Fitting a helical minibinder to the strands and loops of a DUF4832 domain

How does a small helical protein grip a surface that offers so little grease? This site, on a DUF4832 domain-containing protein from Actinomycetes, mixes charged and polar side chains with glycines, prolines and a few hydrophobic residues, spread over strands and loops. A binder has to cover the nonpolar patches while compensating any polar groups it takes away from water.

The target sequence: MIHESQVPWGGTVNFTATVRNTGAEPTQLAIDYVLHHQKANGSTTAKVFKLTTRTLSPGETLDIARSHSFKAITTRRYYPGTHSVSLQVNGVPTDTAEFELMPELTDKSS

The starting binder, 86 residues long: QNERLFRALLGTLYYVVNVEIARAARAGRPFTPDQRRRLGRLLEEAEKSPAAFERALRGARAVFREAGKAAEFEREYRRMRRLYVR

Predicted starting complex, target first:
């Protein structure tokens, strides 16, 4: 779940998820998130970020809370527009949440 | 400085194009692959200079008109300019 539907330029998106072991055996979960963003030419770019690895007992839940920064770096350029984040559990994608990365403001001196 | 204004206008154009492409797909009436390629080339051209931006803006308007989404483009572009370009 994403707490904001719009993220300011250079800001952060905050998301949460709950994972439950519904099976009968202790299960090791490798949990990652995948950030999807549109490139200018209509294609998408996906980047996988490791969150944690945890063994859950039957019936146990794990609550996840994480943020992702959109501050520009030399190896990754962001574009305003629709983005999404999805959770992966043992490499299997789960629910996807969308948000919008807002453009930069012109007047930062006021 | 005009550079800050240019970057803000460019960001606004990227936002509108990207958001409206996603909205069209969710509504079951996506832009065609050719239209999306043309929009992508126009955005790449727009970032080269203010003059190139003006040409690209005219081109983007034409593609949105072909797609039957001219009103959506103008509404969002005006809204975003008001909010982010001062």
């Amino acid at each position: 779940m994403i707490h904001e539907s719009q993220v300011p330029w250079g800001g952060t998106v905050n998301f949460t998820a709950t994972v439950r072991n519904t099976g009968a055996e202790p299960t090791q979960l490798a949990i990652d998130y995948v950030l999807h963003h549109q490139k200018a030419n209509g294609s998408t770019t996906a980047k996988v970020f490791k969150l944690t690895t945890r063994t859950l007992s039957p019936g146990e839940t794990l609550d996840i809370a994480r943020s992702h920064s959109f501050k520009a770096i030399t190896t990754r350029r962001y574009y305003p527009g629709t983005h999404s984040v999805s959770l992966q559990v043992n490499g299997v994608p789960t629910d996807t949440a969308e948000f919008e990365l807002m453009p930069e403001l012109t007047d930062k001196s006021s | 400085q005009n550079e800050r204004l240019f970057r803000a206008l460019l960001g606004t154009l990227y936002y509108v194009v990207n958001v409206e492409i996603a909205r069209a797909a969710r509504a079951g009436r996506p832009f065609t692959p050719d239209q999306r390629r043309r929009l992508g080339r126009l955005l790449e051209e727009a970032e080269k200079s203010p003059a190139a931006f003006e040409r690209a803006l005219r081109g983007a308007r034409a593609v949105f008109r072909e797609a039957g989404k001219a009103a959506e483009f103008e509404r969002e572009y005006r809204r975003m300019r008001r909010l982010y370009v001062r």

All structures and outcomes here are computed, and none has been checked by experiment.

At the start, the binder's first helix lays Tyr14, Tyr15, Asn18 and Val19 along the target's Tyr79 to Gly81, while its Arg26 pairs with target Glu98. The second helix contributes Leu43, against target Ala40, and Glu47, paired with target Arg77. The fourth helix and the tail meet the target loop from Met102 to Thr106. Each candidate makes its replacements in the template, the best design so far, and is compared with it.

The first candidate carries E20W, in the binder's first helix, and predicted affinity rises. Neither the glutamate nor the tryptophan keeps a steady contact with the target. Elsewhere, binder Arg23 gains a salt bridge to target Glu100, and binder Tyr15 comes off target Pro80. The effect may be indirect, but the contacts do not establish a cause. Trp20 joins the template.

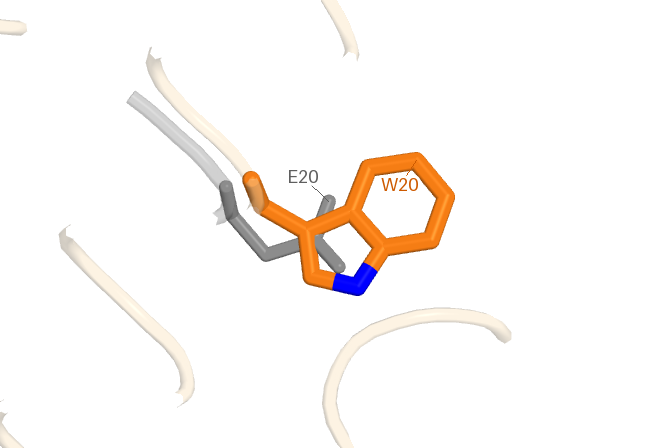
E20W, with no target residue near enough to draw; in the close-ups, the old side chain is gray, the new one orange and target residues blue. The close-ups each come from a single predicted structure, whose polar contacts are dashed; the description keeps to bonds found in a majority of the models.

With Y15F, predicted affinity holds steady. Binder Tyr15 hydrogen bonds to target Glu100 and rests against Glu100, Met102 and Pro103. Phenylalanine lacks the hydroxyl and loses that bond, but keeps the packing and extends it to Pro80 and Leu101, while binder Ala8 slips off target Thr106. The ring seems to matter more than the hydroxyl, or else the added packing compensates. The template keeps tyrosine.

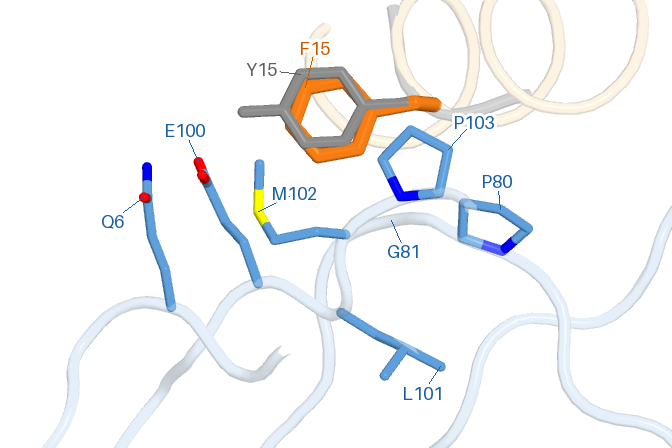
Y15F among target Pro80, Gly81 and Glu100 to Pro103.

R26Q, farther along the same helix, leaves predicted affinity about where it was. The arginine's salt bridge to target Glu98 disappears, and the neutral glutamine only grazes that residue. Ion pairs near water often contribute little, since both charges are well solvated when apart, and this may be such a pair. Arg26 stays.

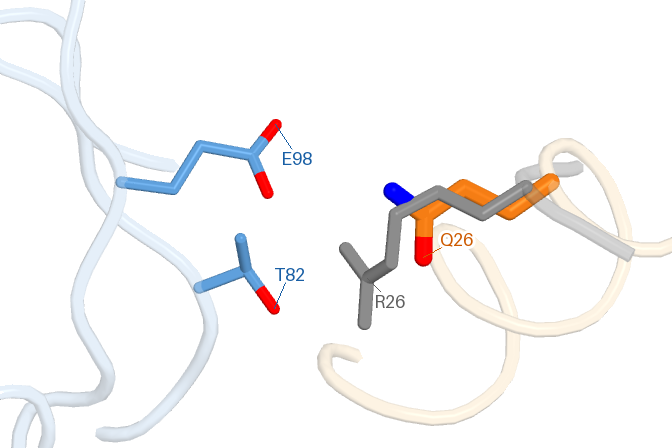
R26Q beside target Thr82 and Glu98.

Next comes V85A, in the binder's tail, with no real change in predicted affinity. Val85 makes a backbone hydrogen bond with target Thr106, which the alanine hardly reaches. Meanwhile, binder Tyr15 picks up target Pro80 and binder Leu43 picks up target Ala40, so small losses and gains may cancel. The replacement is not carried forward.

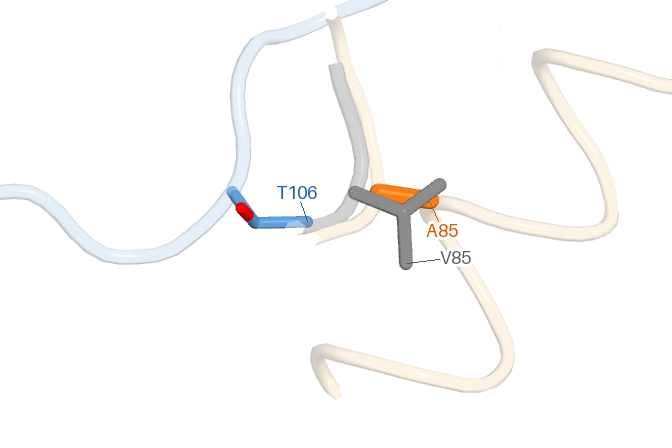
V85A next to target Thr106.

Predicted affinity falls with G11D. Gly11, in the binder's first helix, lies just within reach of target Pro80 and Pro103. With aspartate there, the complex cannot be modelled with confidence, so there are no new contacts to read. A plausible inference is that a carboxylate fits poorly beside two proline rings, which offer it no hydrogen bond donor. Glycine remains.

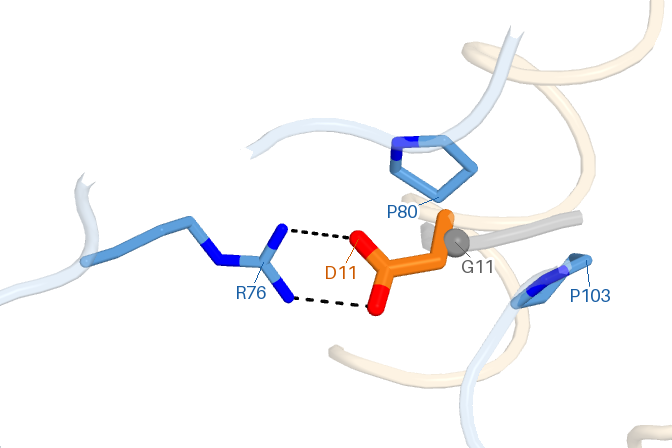
G11D with target Arg76, Pro80 and Pro103.

G40D makes the same exchange in the second helix, and predicted affinity drops. Binder Gly40 skims target Ala40 and Asn41, and the aspartate version again yields no reliable binding arrangement. The glycine may let the helix sit close to this loop, though size and charge cannot be separated as causes. The template is unchanged.

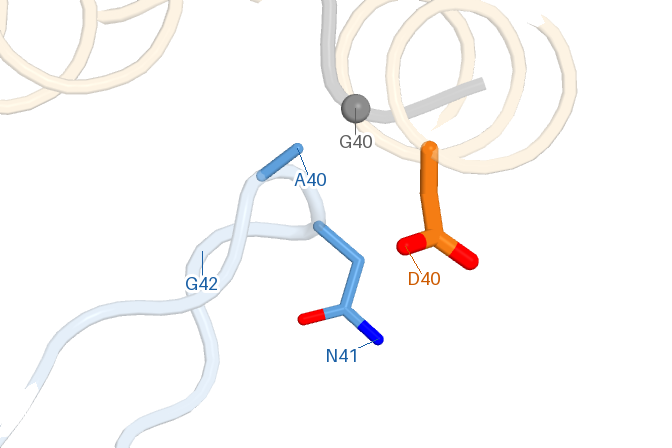
G40D facing target Ala40, Asn41 and Gly42.

N18S, in the middle of the first helix, raises predicted affinity. Binder Asn18 hydrogen bonds to the backbone of target Pro80. Serine gives that up, and instead bonds to Gln38 and the backbone of Thr82 while settling against Gly81. A strand glycine leaves the main chain exposed, and a short side chain with a hydroxyl appears well suited to nestling there and reaching the polar groups on either side. Ser18 enters the template.

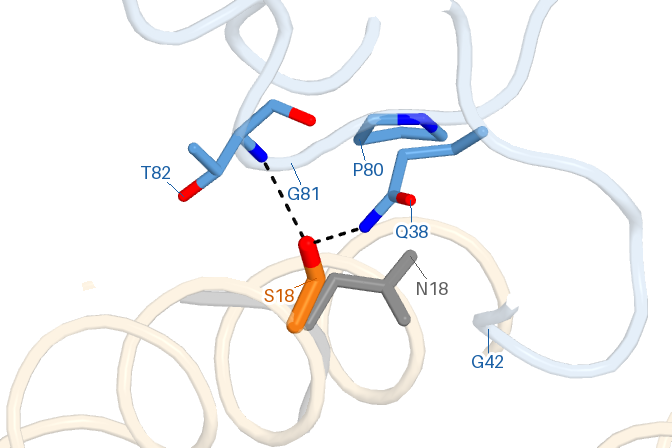
N18S amid target Gln38, Pro80, Gly81 and Thr82.

One residue along, V19T lowers predicted affinity. Binder Val19 lies against target Gly81 and Glu100, and threonine touches the same residues, so the contacts alone do not account for the result. The two side chains have nearly the same shape, but threonine trades a methyl for a hydroxyl. Shielding that hydroxyl from water without a new bond to the target probably carries a cost. Valine is retained.

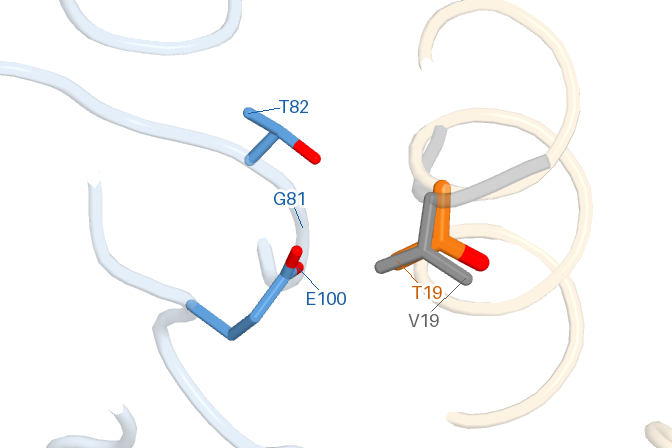
V19T over target Gly81, Thr82 and Glu100.

At the binder's C-terminus, R86I brings a fall in predicted affinity. Arg86 lightly brushes target Leu105, Thr106 and Lys108, and isoleucine brushes only Thr106. Such faint contacts explain little. A branched, hydrophobic residue may simply be awkward at an exposed chain end beside a largely polar loop. The template keeps Arg86.

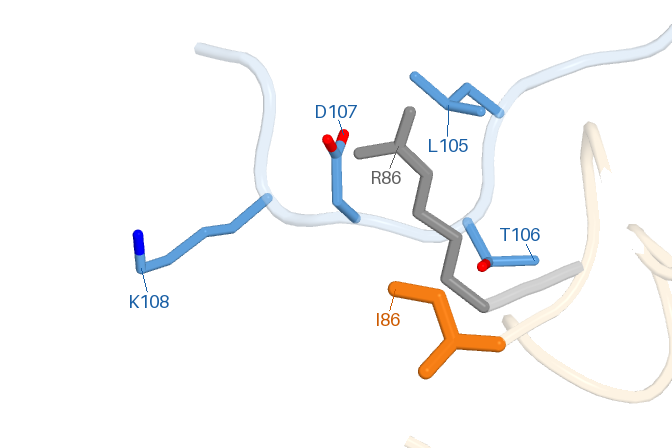
R86I along target Leu105 to Lys108.

The next candidate combines R36N and E44K, both in the second helix, and predicted affinity goes up. Binder Arg36 has no lasting target contact, whereas asparagine tucks against target Asn41 and Gly42. Binder Glu44 touches and hydrogen bonds to Asn41, and the lysine lets go of it. The first helix adjusts too: Val17 meets target Ala40, Ile21 meets target Gln38, and Ser18 now bonds to the backbone of Gln38. The binder may be sitting more snugly around this turn of the target, but neither replacement can be credited alone. Both are carried forward.

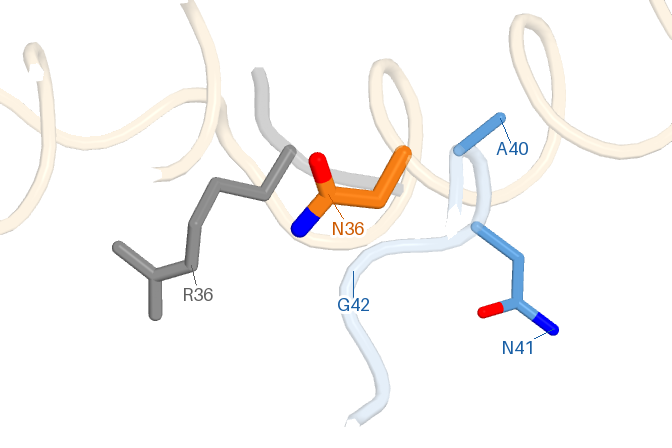
R36N at target Ala40, Asn41 and Gly42.

Back at the C-terminus, R86S makes little difference to predicted affinity. In this template, Arg86 skirts the target from Leu105 to Lys108. Serine only grazes Thr106, and binder Ala8 loses its contact with that residue. Since serine gives up much the same contacts as isoleucine did, the earlier penalty more likely reflects isoleucine's shape or hydrophobicity than the missing charge. Arginine stays.

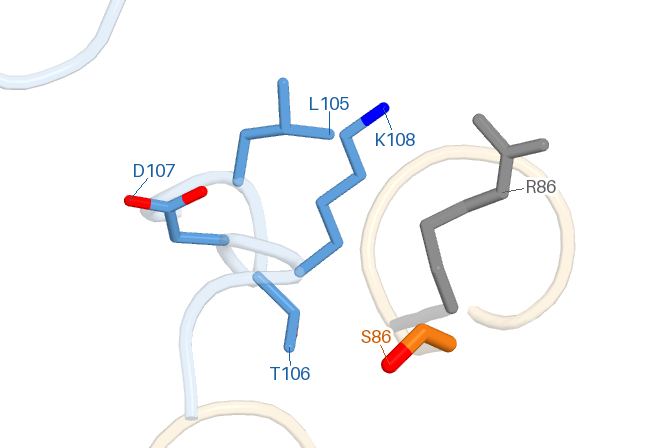
R86S beside target Leu105 to Lys108.

Predicted affinity is essentially unmoved by L5Q, near the start of the first helix. Binder Leu5 has no consistent partner on the target, and glutamine makes only glancing contact with target Lys108. This position seems too peripheral for the change in polarity to count, and the template keeps leucine.

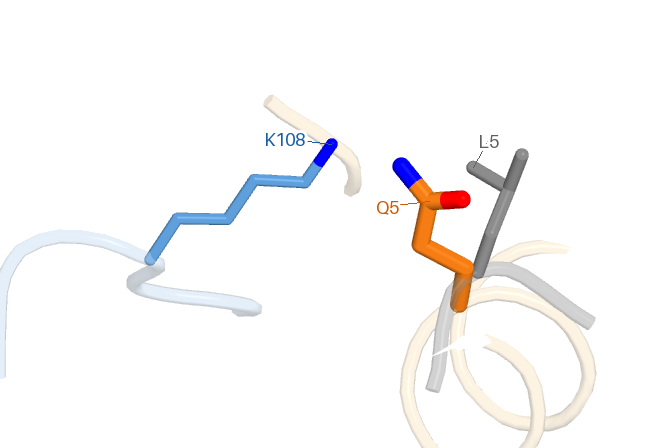
L5Q near target Lys108.

With T12I, predicted affinity climbs. Binder Thr12, in the first helix, scarcely reaches target Pro103, while isoleucine packs against it. The proline ring is a small hydrocarbon surface, so exchanging a hydroxyl for more nonpolar bulk plausibly covers it better. In the tail, binder Arg86 also gains a main-chain hydrogen bond with the backbone of target Lys108, which may contribute. Ile12 becomes part of the template.

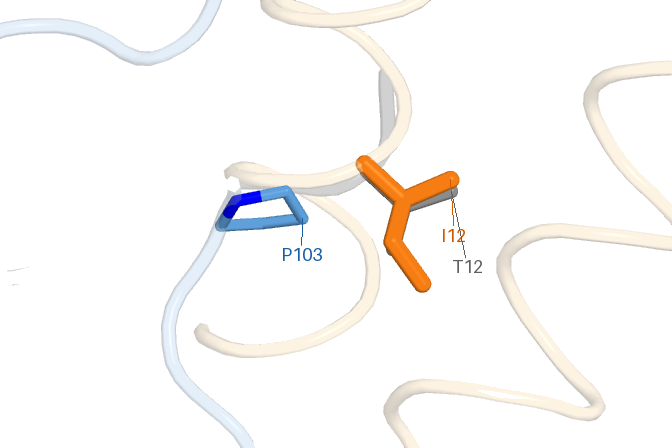
T12I next to target Pro103.

S18Y sends predicted affinity sharply down. Binder Ser18 sits on target Gly81 and bonds to the backbones of Gln38 and Thr82. Tyrosine loses all of this and lies against His37, Lys39, Ala40 and Tyr79 instead. Binder Tyr14 gains target Pro80, but binder Val17 and Leu43 both leave target Ala40, and binder Asn36 leaves target Gly42. The ring seems too large for the space and pushes its neighbors out of place, which fits serine also outperforming the larger asparagine. Ser18 is kept.

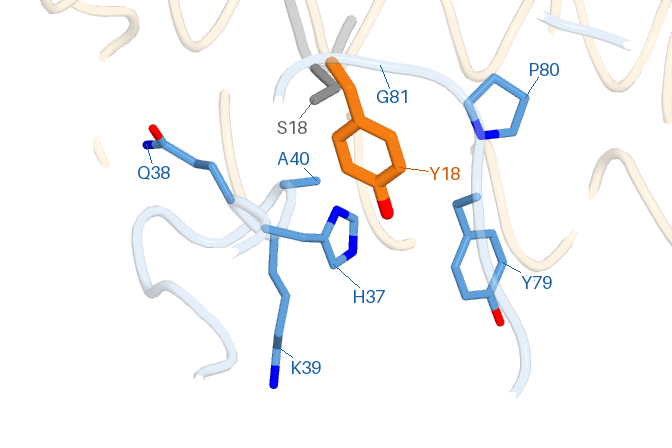
S18Y among target His37 to Ala40 and Tyr79 to Gly81.

For A27E, toward the end of the first helix, predicted affinity stays level. Neither alanine nor glutamate holds a contact with the target. Binder Arg23 does lose its salt bridge to target Glu100, perhaps drawn away by the new carboxylate one helical turn along, but at no evident cost. Ala27 remains.

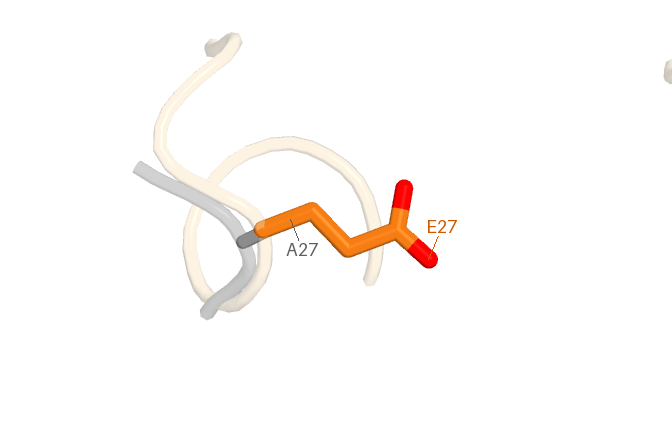
A27E, with no target residue close enough to be shown.

Predicted affinity declines with N36F, in the second helix. Phenylalanine touches target Asn41 and Gly42 just as the asparagine does, and binder Leu39 even gains contact with target Ala40, so the contacts do not explain the loss. One reading is that this polar turn offers little to a large hydrophobic ring and suits a compact amide better. The template keeps Asn36.

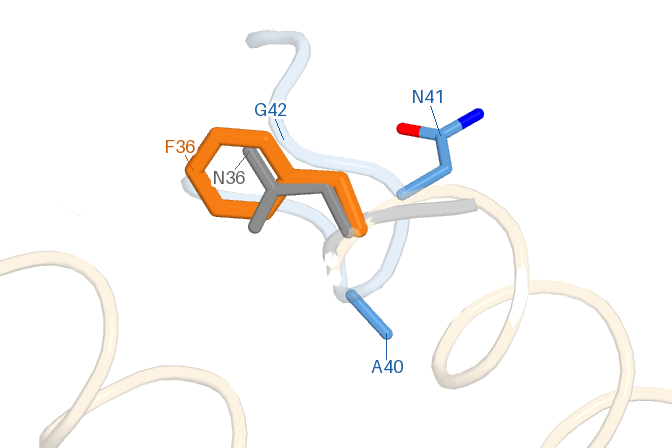
N36F against target Ala40, Asn41 and Gly42.

A22R, in the first helix, produces no clear shift in predicted affinity. Binder Ala22 rests on target Thr82. Arginine preserves that contact and reaches on to Glu98, packing against it and forming a salt bridge, while binder Leu39 gains target Ala40. The cost of desolvating and ordering a long, charged side chain may offset these additions. Alanine stays.

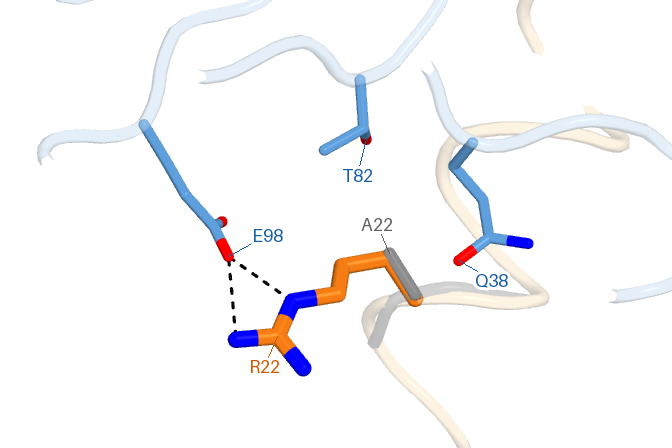
A22R with target Gln38, Thr82 and Glu98.

R23K, its neighbor, also leaves predicted affinity much the same. Binder Arg23 forms a salt bridge with target Glu100, and lysine, despite its matching charge, makes no steady contact. As with A27E, this pair appears dispensable, which casts doubt on it as the reason E20W helped. The template keeps arginine.

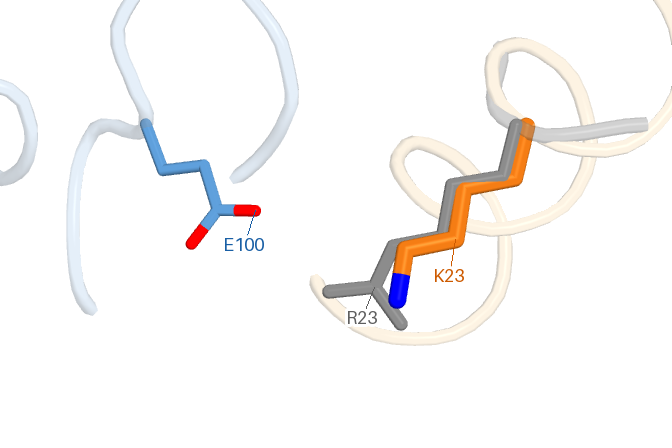
R23K near target Glu100.

The best design overall is therefore the template carrying T12I, N18S, E20W, R36N and E44K. Its predicted affinity is far above that of the starting binder, and its interface is modelled with confidence.

Its sequence: QNERLFRALLGILYYVVSVWIARAARAGRPFTPDQNRRLGRLLKEAEKSPAAFERALRGARAVFREAGKAAEFEREYRRMRRLYVR

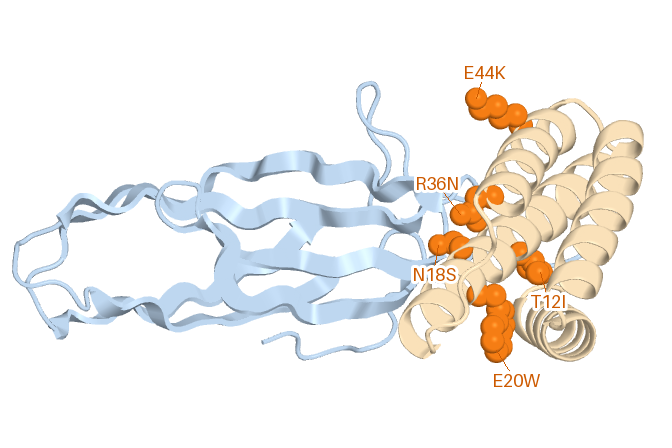
The whole final complex, with the target pale blue, the binder pale orange and the side chains that differ from the start as orange spheres.

The predictions favor a close fit from the binder's first helix. Position 18 does best with a small polar side chain, serine, that sits on target Gly81 and bonds to the backbones of Gln38 and Thr82. Nonpolar side chains are preferred at 19, where valine covers target Gly81 and Glu100, and at 12, where isoleucine covers target Pro103. Either tyrosine or phenylalanine serves at 15. Trp20 is favored too, for reasons the contacts leave open.

Around the target's Ala40 to Gly42 turn, the favored combination is binder Asn36 with Lys44, supported by Val17, Ile21 and Leu43. At the other end, binder Met80 and Tyr84 cover target Met102 and Pro103, and the binder's C-terminal backbone pairs with target Thr106 and Lys108. Those supporting residues and the Met80 and Tyr84 side chains were never varied, so their importance is inferred from structure alone.

The predictions argue against aspartate in place of binder Gly11 or Gly40, aromatic rings at 18 or 36, threonine at 19 and isoleucine at 86. Adding or removing a single salt bridge to target Glu98 or Glu100 makes little difference. What this target appears to reward is side chains sized to the space available, with hydrocarbon against its nonpolar patches and small polar groups against its exposed backbone.